Tuning a minibinder against a fungal methyltransferase domain protein

The target is a methyltransferase domain-containing protein from Agaricomycetes. Its site centres on a strand whose backbone is open to pairing, with hydrophobic side chains along it and charged helices and loops nearby.

Target sequence: MSGSIDHSSNHPSEVESENTAFNPNDFNPDGEELAFLKSQTGIDNEDALRDHCFKVQASAYEVFPYNCIRRFNFIRLKIARLPAYPHLLELGKERKGAILLDIGCCFGNDVRKAVLDGYPVDNIIASDIQPEFWQLGHEFFRSAQGTFPVPFIPGDAFDQDFLKRSSPVYDTPETPIPDLQALTTLTPLLGHVSAIHASAFFHLFSEEEQYKLAQSLAGLLSPKPGSMIFGAHSGREVPGLRTEFAPKEPGKYMFCHSPESWAELWDGKIFRKNSVKVEVLLISSDRAAKASHVVPQMHWSVTRL

Starting binder, 64 residues: MSYYNFALAKYGKELLELQDDGNRGRPTIILTEKEVERFYKLFKEGNEEKLESLASEIVKRNAR

This is the structural model for those sequences.
Amino acid sequence: MSGSIDHSSNHPSEVESENTAFNPNDFNPDGEELAFLKSQTGIDNEDALRDHCFKVQASAYEVFPYNCIRRFNFIRLKIARLPAYPHLLELGKERKGAILLDIGCCFGNDVRKAVLDGYPVDNIIASDIQPEFWQLGHEFFRSAQGTFPVPFIPGDAFDQDFLKRSSPVYDTPETPIPDLQALTTLTPLLGHVSAIHASAFFHLFSEEEQYKLAQSLAGLLSPKPGSMIFGAHSGREVPGLRTEFAPKEPGKYMFCHSPESWAELWDGKIFRKNSVKVEVLLISSDRAAKASHVVPQMHWSVTRL
Amino acid sequence: MSYYNFALAKYGKELLELQDDGNRGRPTIILTEKEVERFYKLFKEGNEEKLESLASEIVKRNAR
């Protein structure tokens, strides 16, 4: 079954049907982001860097005309701006062989930031349904397999042949830790992953799909205390459809959890109650429709106790 | 505007830790845009006393 297309093709935040015009003013990296881009592309001249970003934007938009690509989300420092990021770096430093999975990794900018900040490159796996984006990431960051050897595993997180949906483990798994360079699916990682990063990912899916995705990621997570799932995506103060914005397609609103409903999902429904700590920070805005560049974001972590 | 990113990178973990008093186990913090702007402004002014006061106000408002 190749049937991932139904929930991907119907989600309003992925594919734009009307808005094909690029706005150069959407390229607005802050000082830290600019330094990161210069470092990782090797392009120091800012006009040349800007032109490089526009070229890659156009190439990526031809693959999928995503709003996030049109708005340059691939230049953002996302993982490094999460409250849980220091804990991630500590896991990589202190836990031998601590596997980091970046799921929905797009160009891999977050993986590259983690490596730059000291996460062991040999312990990282990246995954996205669109393998073209990993190649665009190599083009963007001007790298190749030999200079950035993080394994990339394409696949649909909802496909049971790619990632088997399993209950969380609470004891050391009996299966061997897989060779990351040999993986073709994520299922061999069940019970072995120390950290899972998922940003700009969950909100692409319906409430029911978000539940199933949470189940699938929970099955990957090592039972060792400190193992975590973390990320950021659109959230609301009250759980429900984000009707504060007109959707790109009529009736195709994004479902957003609140901090409380997100915590209730993980603590008690996905994991045994009181076996995880859930931390959630939401920046809420009544002005999102007028401010346009500020979207309420929920930043979260789910950490095994 | 980068001030949201600044506030998250600088103060998000601190706020969650202040709310986590050991009584558990689901620290949740909702910040308003105005509170984020105030963190950024006070940081640029170097006013540590007011930053700590603002953090305390936010944690208290989110407590229950």

The binder initially lays its own strand against target Val280 to Ser284, while its first helix reaches target Arg81, Pro83 and Ile283. All structures and binding outcomes here are computed predictions, not measurements. Each step mutates the working design, meaning the best one so far.

Does changing threonine 28 to isoleucine and glutamate 33 to glutamine make a better binder? Yes, it is predicted to, and this becomes the working design. Binder Thr28 touches target Pro259 and Val280, whereas the greasier Ile28 rests on Pro259 and Glu260. Binder Glu33 hydrogen-bonds to target Ser285 and pairs with Arg287, while neutral Gln33 only grazes the surface. Those losses make Ile28 a tempting explanation, but neither mutation is tested alone.

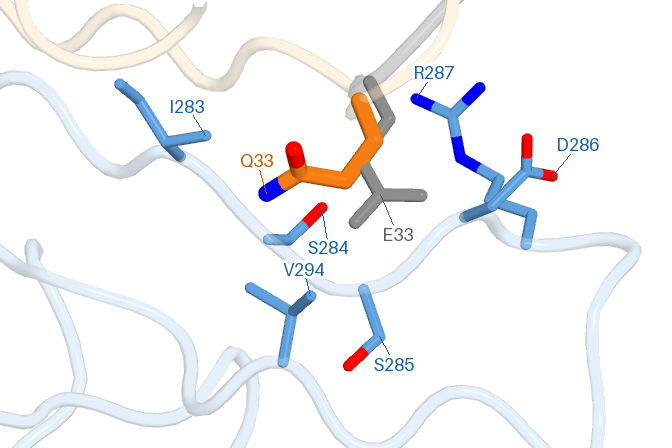
Glutamate 33 (gray) to glutamine (orange), with target residues in blue, including Ser285 and Arg287. Each close-up shows one of several predicted models, with close polar atoms joined by dashes; the discussion ignores those that don't recur across predictions.

Would taking arginine 26 to methionine and isoleucine 29 to tyrosine improve the working design? No, the prediction is a large setback. Binder Arg26 forms a salt bridge with target Asp267, and binder Ile29 rests on target Leu281 within the paired strand. The variant cannot be placed reliably, perhaps because of the lost charge, the bulky ring or both.

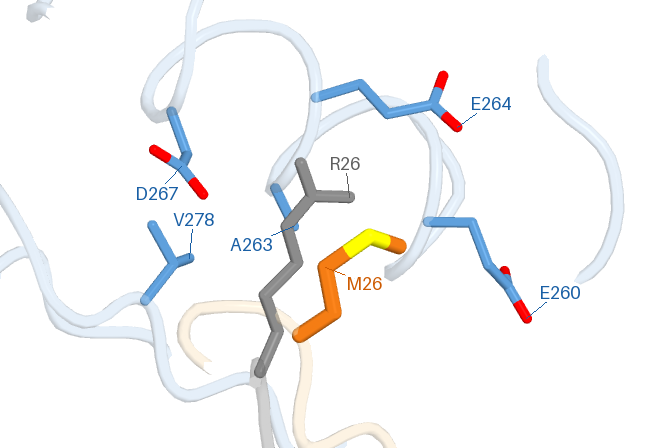
Arginine 26 to methionine, near target Ala263, Glu264 and Asp267.

Is aspartate 20 to arginine an upgrade? No, it is a predicted downgrade. Binder Asp20 pairs with target Lys277. Arg20 finds target Glu279 instead, but brings a positive charge close to that lysine, and binder Arg26 loses contacts with target Glu264 and Asp267. The new salt bridge apparently cannot repay these costs.

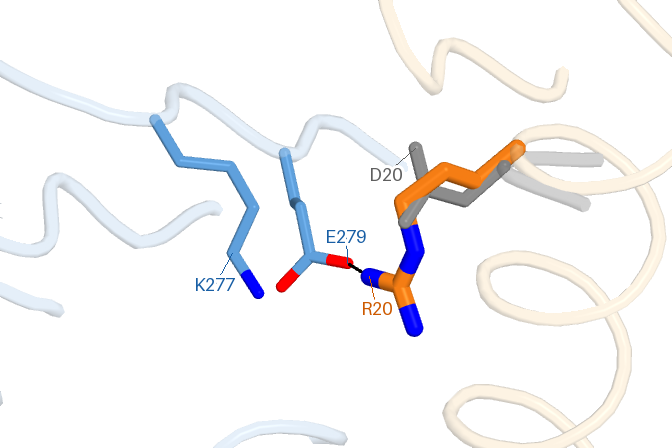
Aspartate 20 to arginine, with target Lys277 and Glu279.

Does arginine 26 to glutamate, with isoleucine 30 to tryptophan, help, hurt or do neither? It hurts predicted binding badly, leaving no dependable placement. Binder Glu26 would face target Asp267 with a like charge, and tryptophan may crowd the spot where binder Ile30 meets target Leu282.

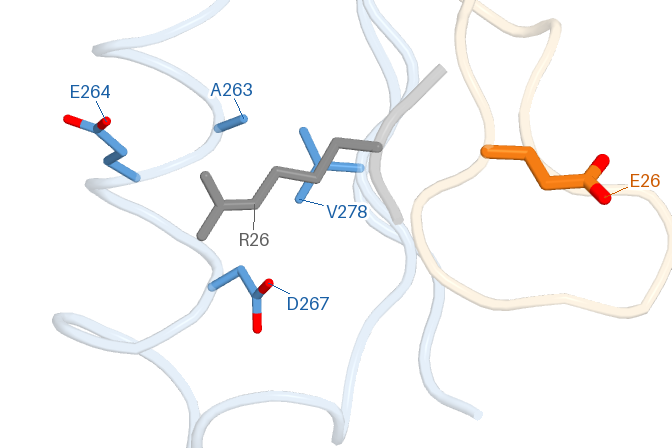
Arginine 26 to glutamate, overlaid on the earlier design's pose beside target Glu264 and Asp267.

Would you keep or drop glutamine 33 to tyrosine? Keep it; modelled binding improves, and Tyr33 joins the working design. Where the glutamine only skims the target, the ring settles against Ile283, Ser284 and Val294. The residue also pairs its backbone with target Ser284 and hydrogen-bonds to the backbone of Val295. A broad ring with a polar tip seems to suit this partly hydrophobic patch.

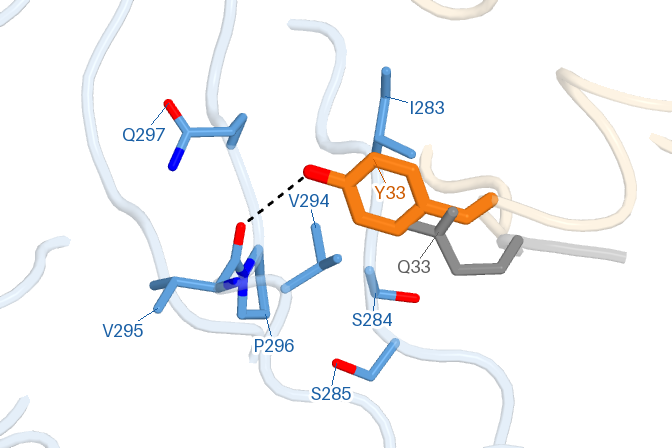
Glutamine 33 to tyrosine, among target Ile283, Ser284, Val294 and Val295.

Is the version with lysine 13 to methionine and tyrosine 33 to phenylalanine a better binder? No, it is predicted to be far poorer, and its position on the target is uncertain. Phenylalanine lacks the hydroxyl that can bond to target Val295, and methionine removes the charge from a binder residue lying on target Pro83. Either loss could matter.

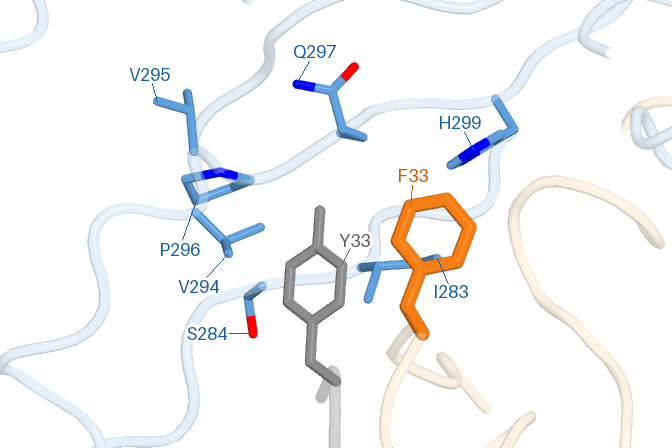
Tyrosine 33 to phenylalanine, overlaid on the earlier design's pose near target Ile283, Val294 and Val295.

Would switching glycine 12 to methionine and leucine 16 to glutamine be an improvement? No, it is a large computed setback. Binder Met12 adds packing on target Pro83 and Leu281, which the glycine hardly reaches. However, polar Gln16 gives up the leucine's close fit against target Pro83, Glu279 and Leu281, and binder Leu8 leaves target Leu281, Ile283 and His299. The first helix appears to sit less well.

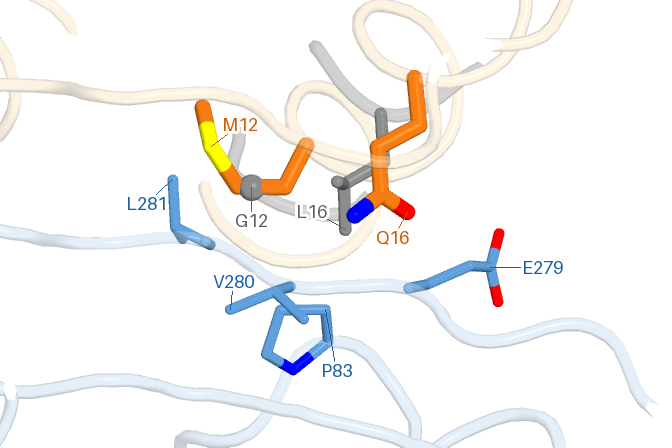
Leucine 16 to glutamine and glycine 12 to methionine, with target Pro83, Glu279 and Leu281.

Is arginine 26 to glutamate, with leucine 31 to phenylalanine, an upgrade? No, it is a severe predicted downgrade, with no trustworthy bound arrangement. Glutamate cannot replace the arginine's bridge to target Asp267. Binder Leu31 normally fits against target Leu281 and Ile283, where a larger ring might disturb the strand pairing.

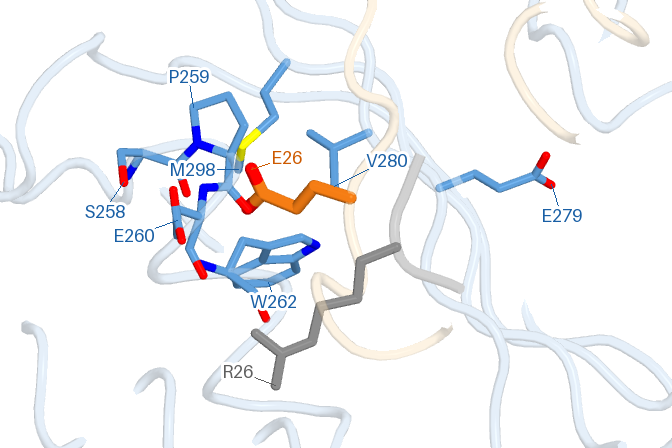
Arginine 26 to glutamate, overlaid on the earlier design's pose with target Pro259, Glu260 and Val280.

How would you rate isoleucine 29 to lysine with tyrosine 33 to leucine? The pair hurts predicted binding. Binder Lys29 retains the backbone bonds to target Val280 and Leu282 but loses the packing on Leu281. Of the tyrosine's partners, Leu33 keeps only target Ile283, and binder Asp20 loses its bridge to target Lys277. Backbone pairing seems unable to make up for reduced side-chain contact.

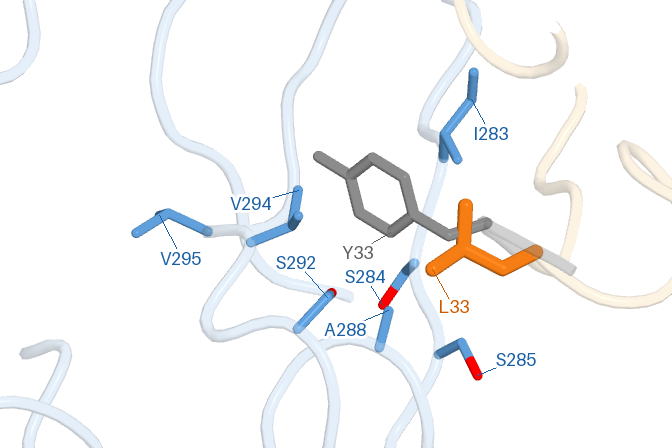
Tyrosine 33 to leucine, near target Ile283, Ser284 and Val294.

Should glycine 12 to serine, with arginine 64 to aspartate, be kept or dropped? Drop it; computed binding suffers. Binder Ser12 sits more closely on target Pro83, but binder Leu8 and Leu16 lose target His299 and Leu281, respectively. Neither residue at position 64 holds a lasting contact here, so a nudged helix is plausible, though the charge reversal may contribute.

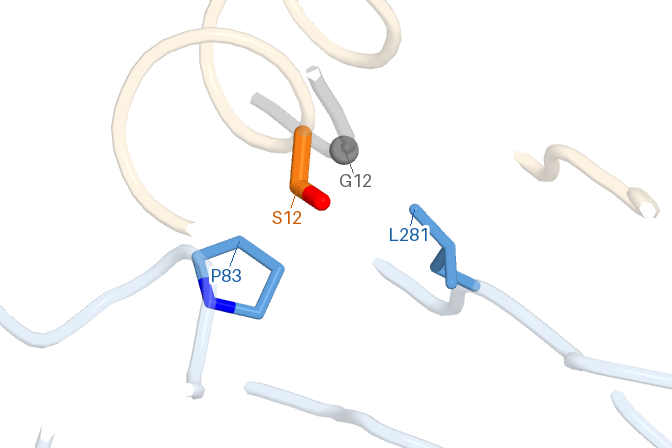
Glycine 12 to serine, beside target Pro83 and Leu281.

Do phenylalanine 6 to glutamine and leucine 16 to valine give a better binder? No, a much poorer one is predicted. Binder position 6 only brushes the target either way. The shorter Val16 keeps target Glu279 but loses its packing on Pro83 and Leu281, while binder Leu31 loses target Ile283. Together with the Gln16 variant, this suggests that position 16 needs both reach and hydrophobicity.

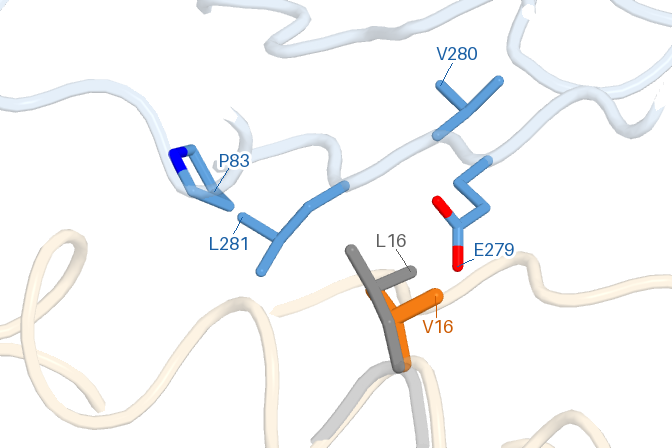
Leucine 16 to valine, with target Pro83, Glu279 and Leu281.

Would the working design gain from lysine 13 to glutamate and aspartate 20 to methionine? No, the modelled result is a major setback. Binder Glu13 merely grazes target Pro83, where the lysine lies snugly, and uncharged Met20 forfeits the bridge to target Lys277. Binder Leu16 and Leu31 also lose some packing, so the disruption seems to spread.

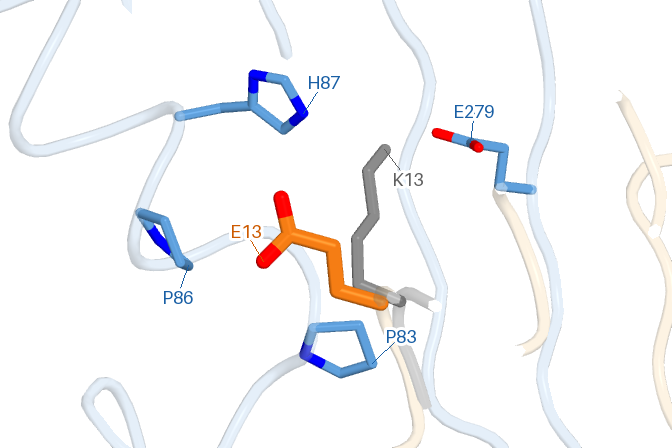
Lysine 13 to glutamate, near target Pro83, Pro86, His87 and Glu279.

Is tyrosine 3 to alanine, with lysine 34 to glutamate, an upgrade? No, it is more of a predicted sidegrade, and the working design stays unchanged. Binder position 3 has no stable partner in either form, and Glu34 loses the lysine's contact with target Asp286. New contacts from binder Tyr4 to target Ile283 and His299 may offset this and the packing lost by binder Leu8 and Leu16.

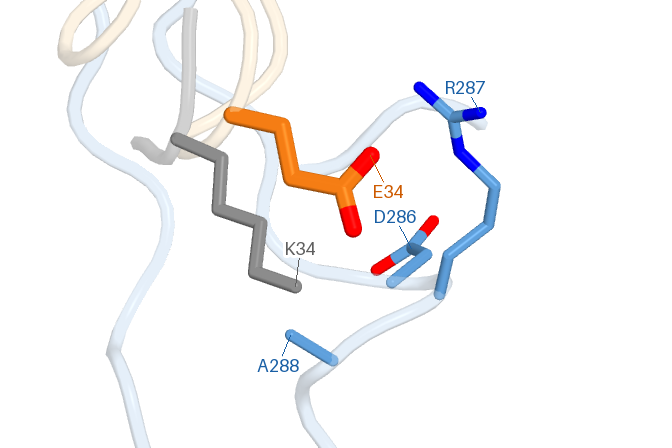
Lysine 34 to glutamate, beside target Asp286, Arg287 and Ala288.

Is proline 27 to glutamine, with isoleucine 30 to leucine, helpful, harmful or neutral? It helps predicted binding, and both mutations enter the working design. Binder Gln27 keeps the backbone bond to target Val280, adds one to Val278 and hydrogen-bonds to Lys277, though it gives up packing on Glu279. Binder Gly25 also pairs with target Val278. Unlike proline, glutamine has a backbone NH to donate, which probably extends the strand pairing. Binder Leu30 keeps target Leu282 but loses Pro259, and its share of the result cannot be separated.

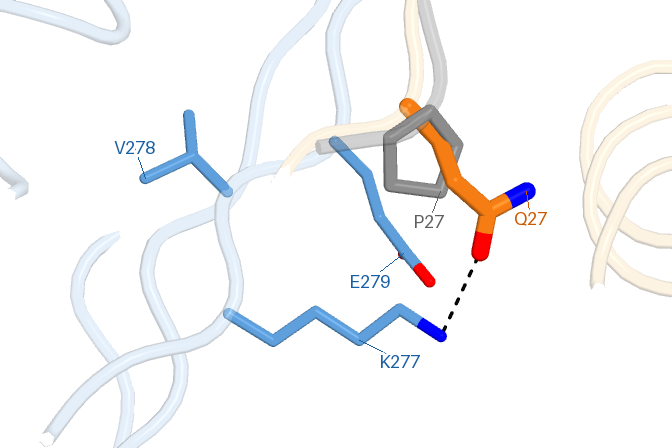
Proline 27 to glutamine, along target Lys277, Val278 and Glu279.

Would you keep or drop phenylalanine 6 to serine? Drop it; binding is expected to suffer. Binder Phe6 has no persistent target contact, while Ser6 hydrogen-bonds to target Glu32. Some contacts appear elsewhere, but binder Asn5, Leu8 and Lys13 lose packing on target Arg81, His299 and Pro86, respectively. These mixed changes do not clearly explain the result.

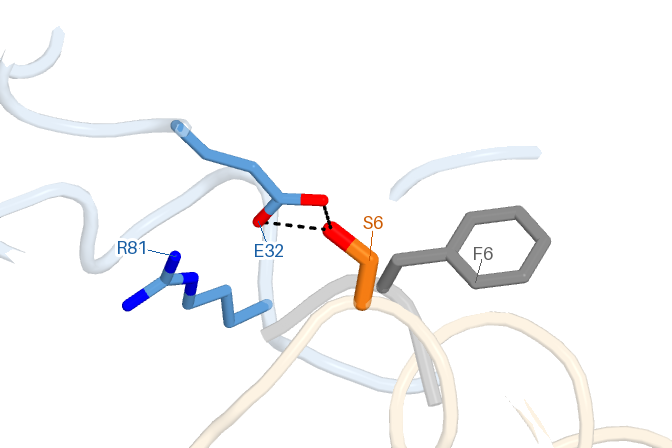
Phenylalanine 6 to serine, with target Glu32 and Arg81.

The best design overall carries proline 27 to glutamine, threonine 28 to isoleucine, isoleucine 30 to leucine and glutamate 33 to tyrosine. It is predicted to bind far better than the start, and its interface is modelled with confidence.

Final sequence: MSYYNFALAKYGKELLELQDDGNRGRQIILLTYKEVERFYKLFKEGNEEKLESLASEIVKRNAR

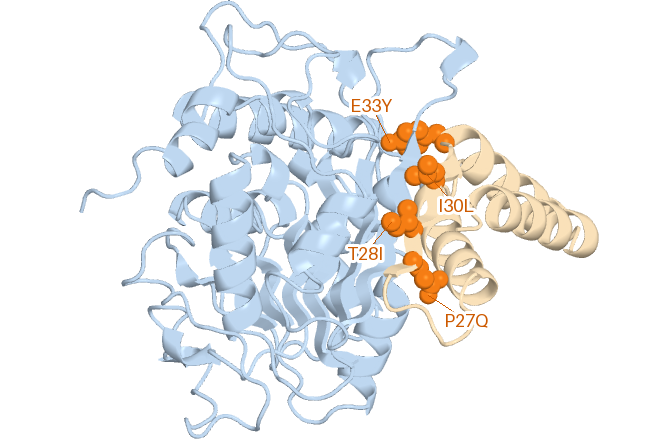
The whole final complex, with the target pale blue, the binder pale orange and side chains that differ from the start as orange spheres.

Against this target, the predictions favor a binder strand that pairs along target Val278 to Ser284 through binder positions 27, 29 and 31. They favor a backbone donor such as glutamine at 27 and leucine or isoleucine from 28 to 31. The clearest single gain is tyrosine at 33, against target Ile283 and Val294.

Around that strand, they favor binder leucines at 8 and 16 to cover target Ile283 and Leu281, binder Lys13 on target Pro83, and complementary charges: binder Asp20 for target Lys277 and binder Arg26 for target Asp267. They disfavor arginine at 20 and serine at 6, even though each adds a polar contact. On the less direct evidence of paired mutations, they also disfavor replacing binder Gly12, Lys13, Arg26 or Tyr33, making position 16 shorter or polar, and putting aromatic rings at 29 to 31.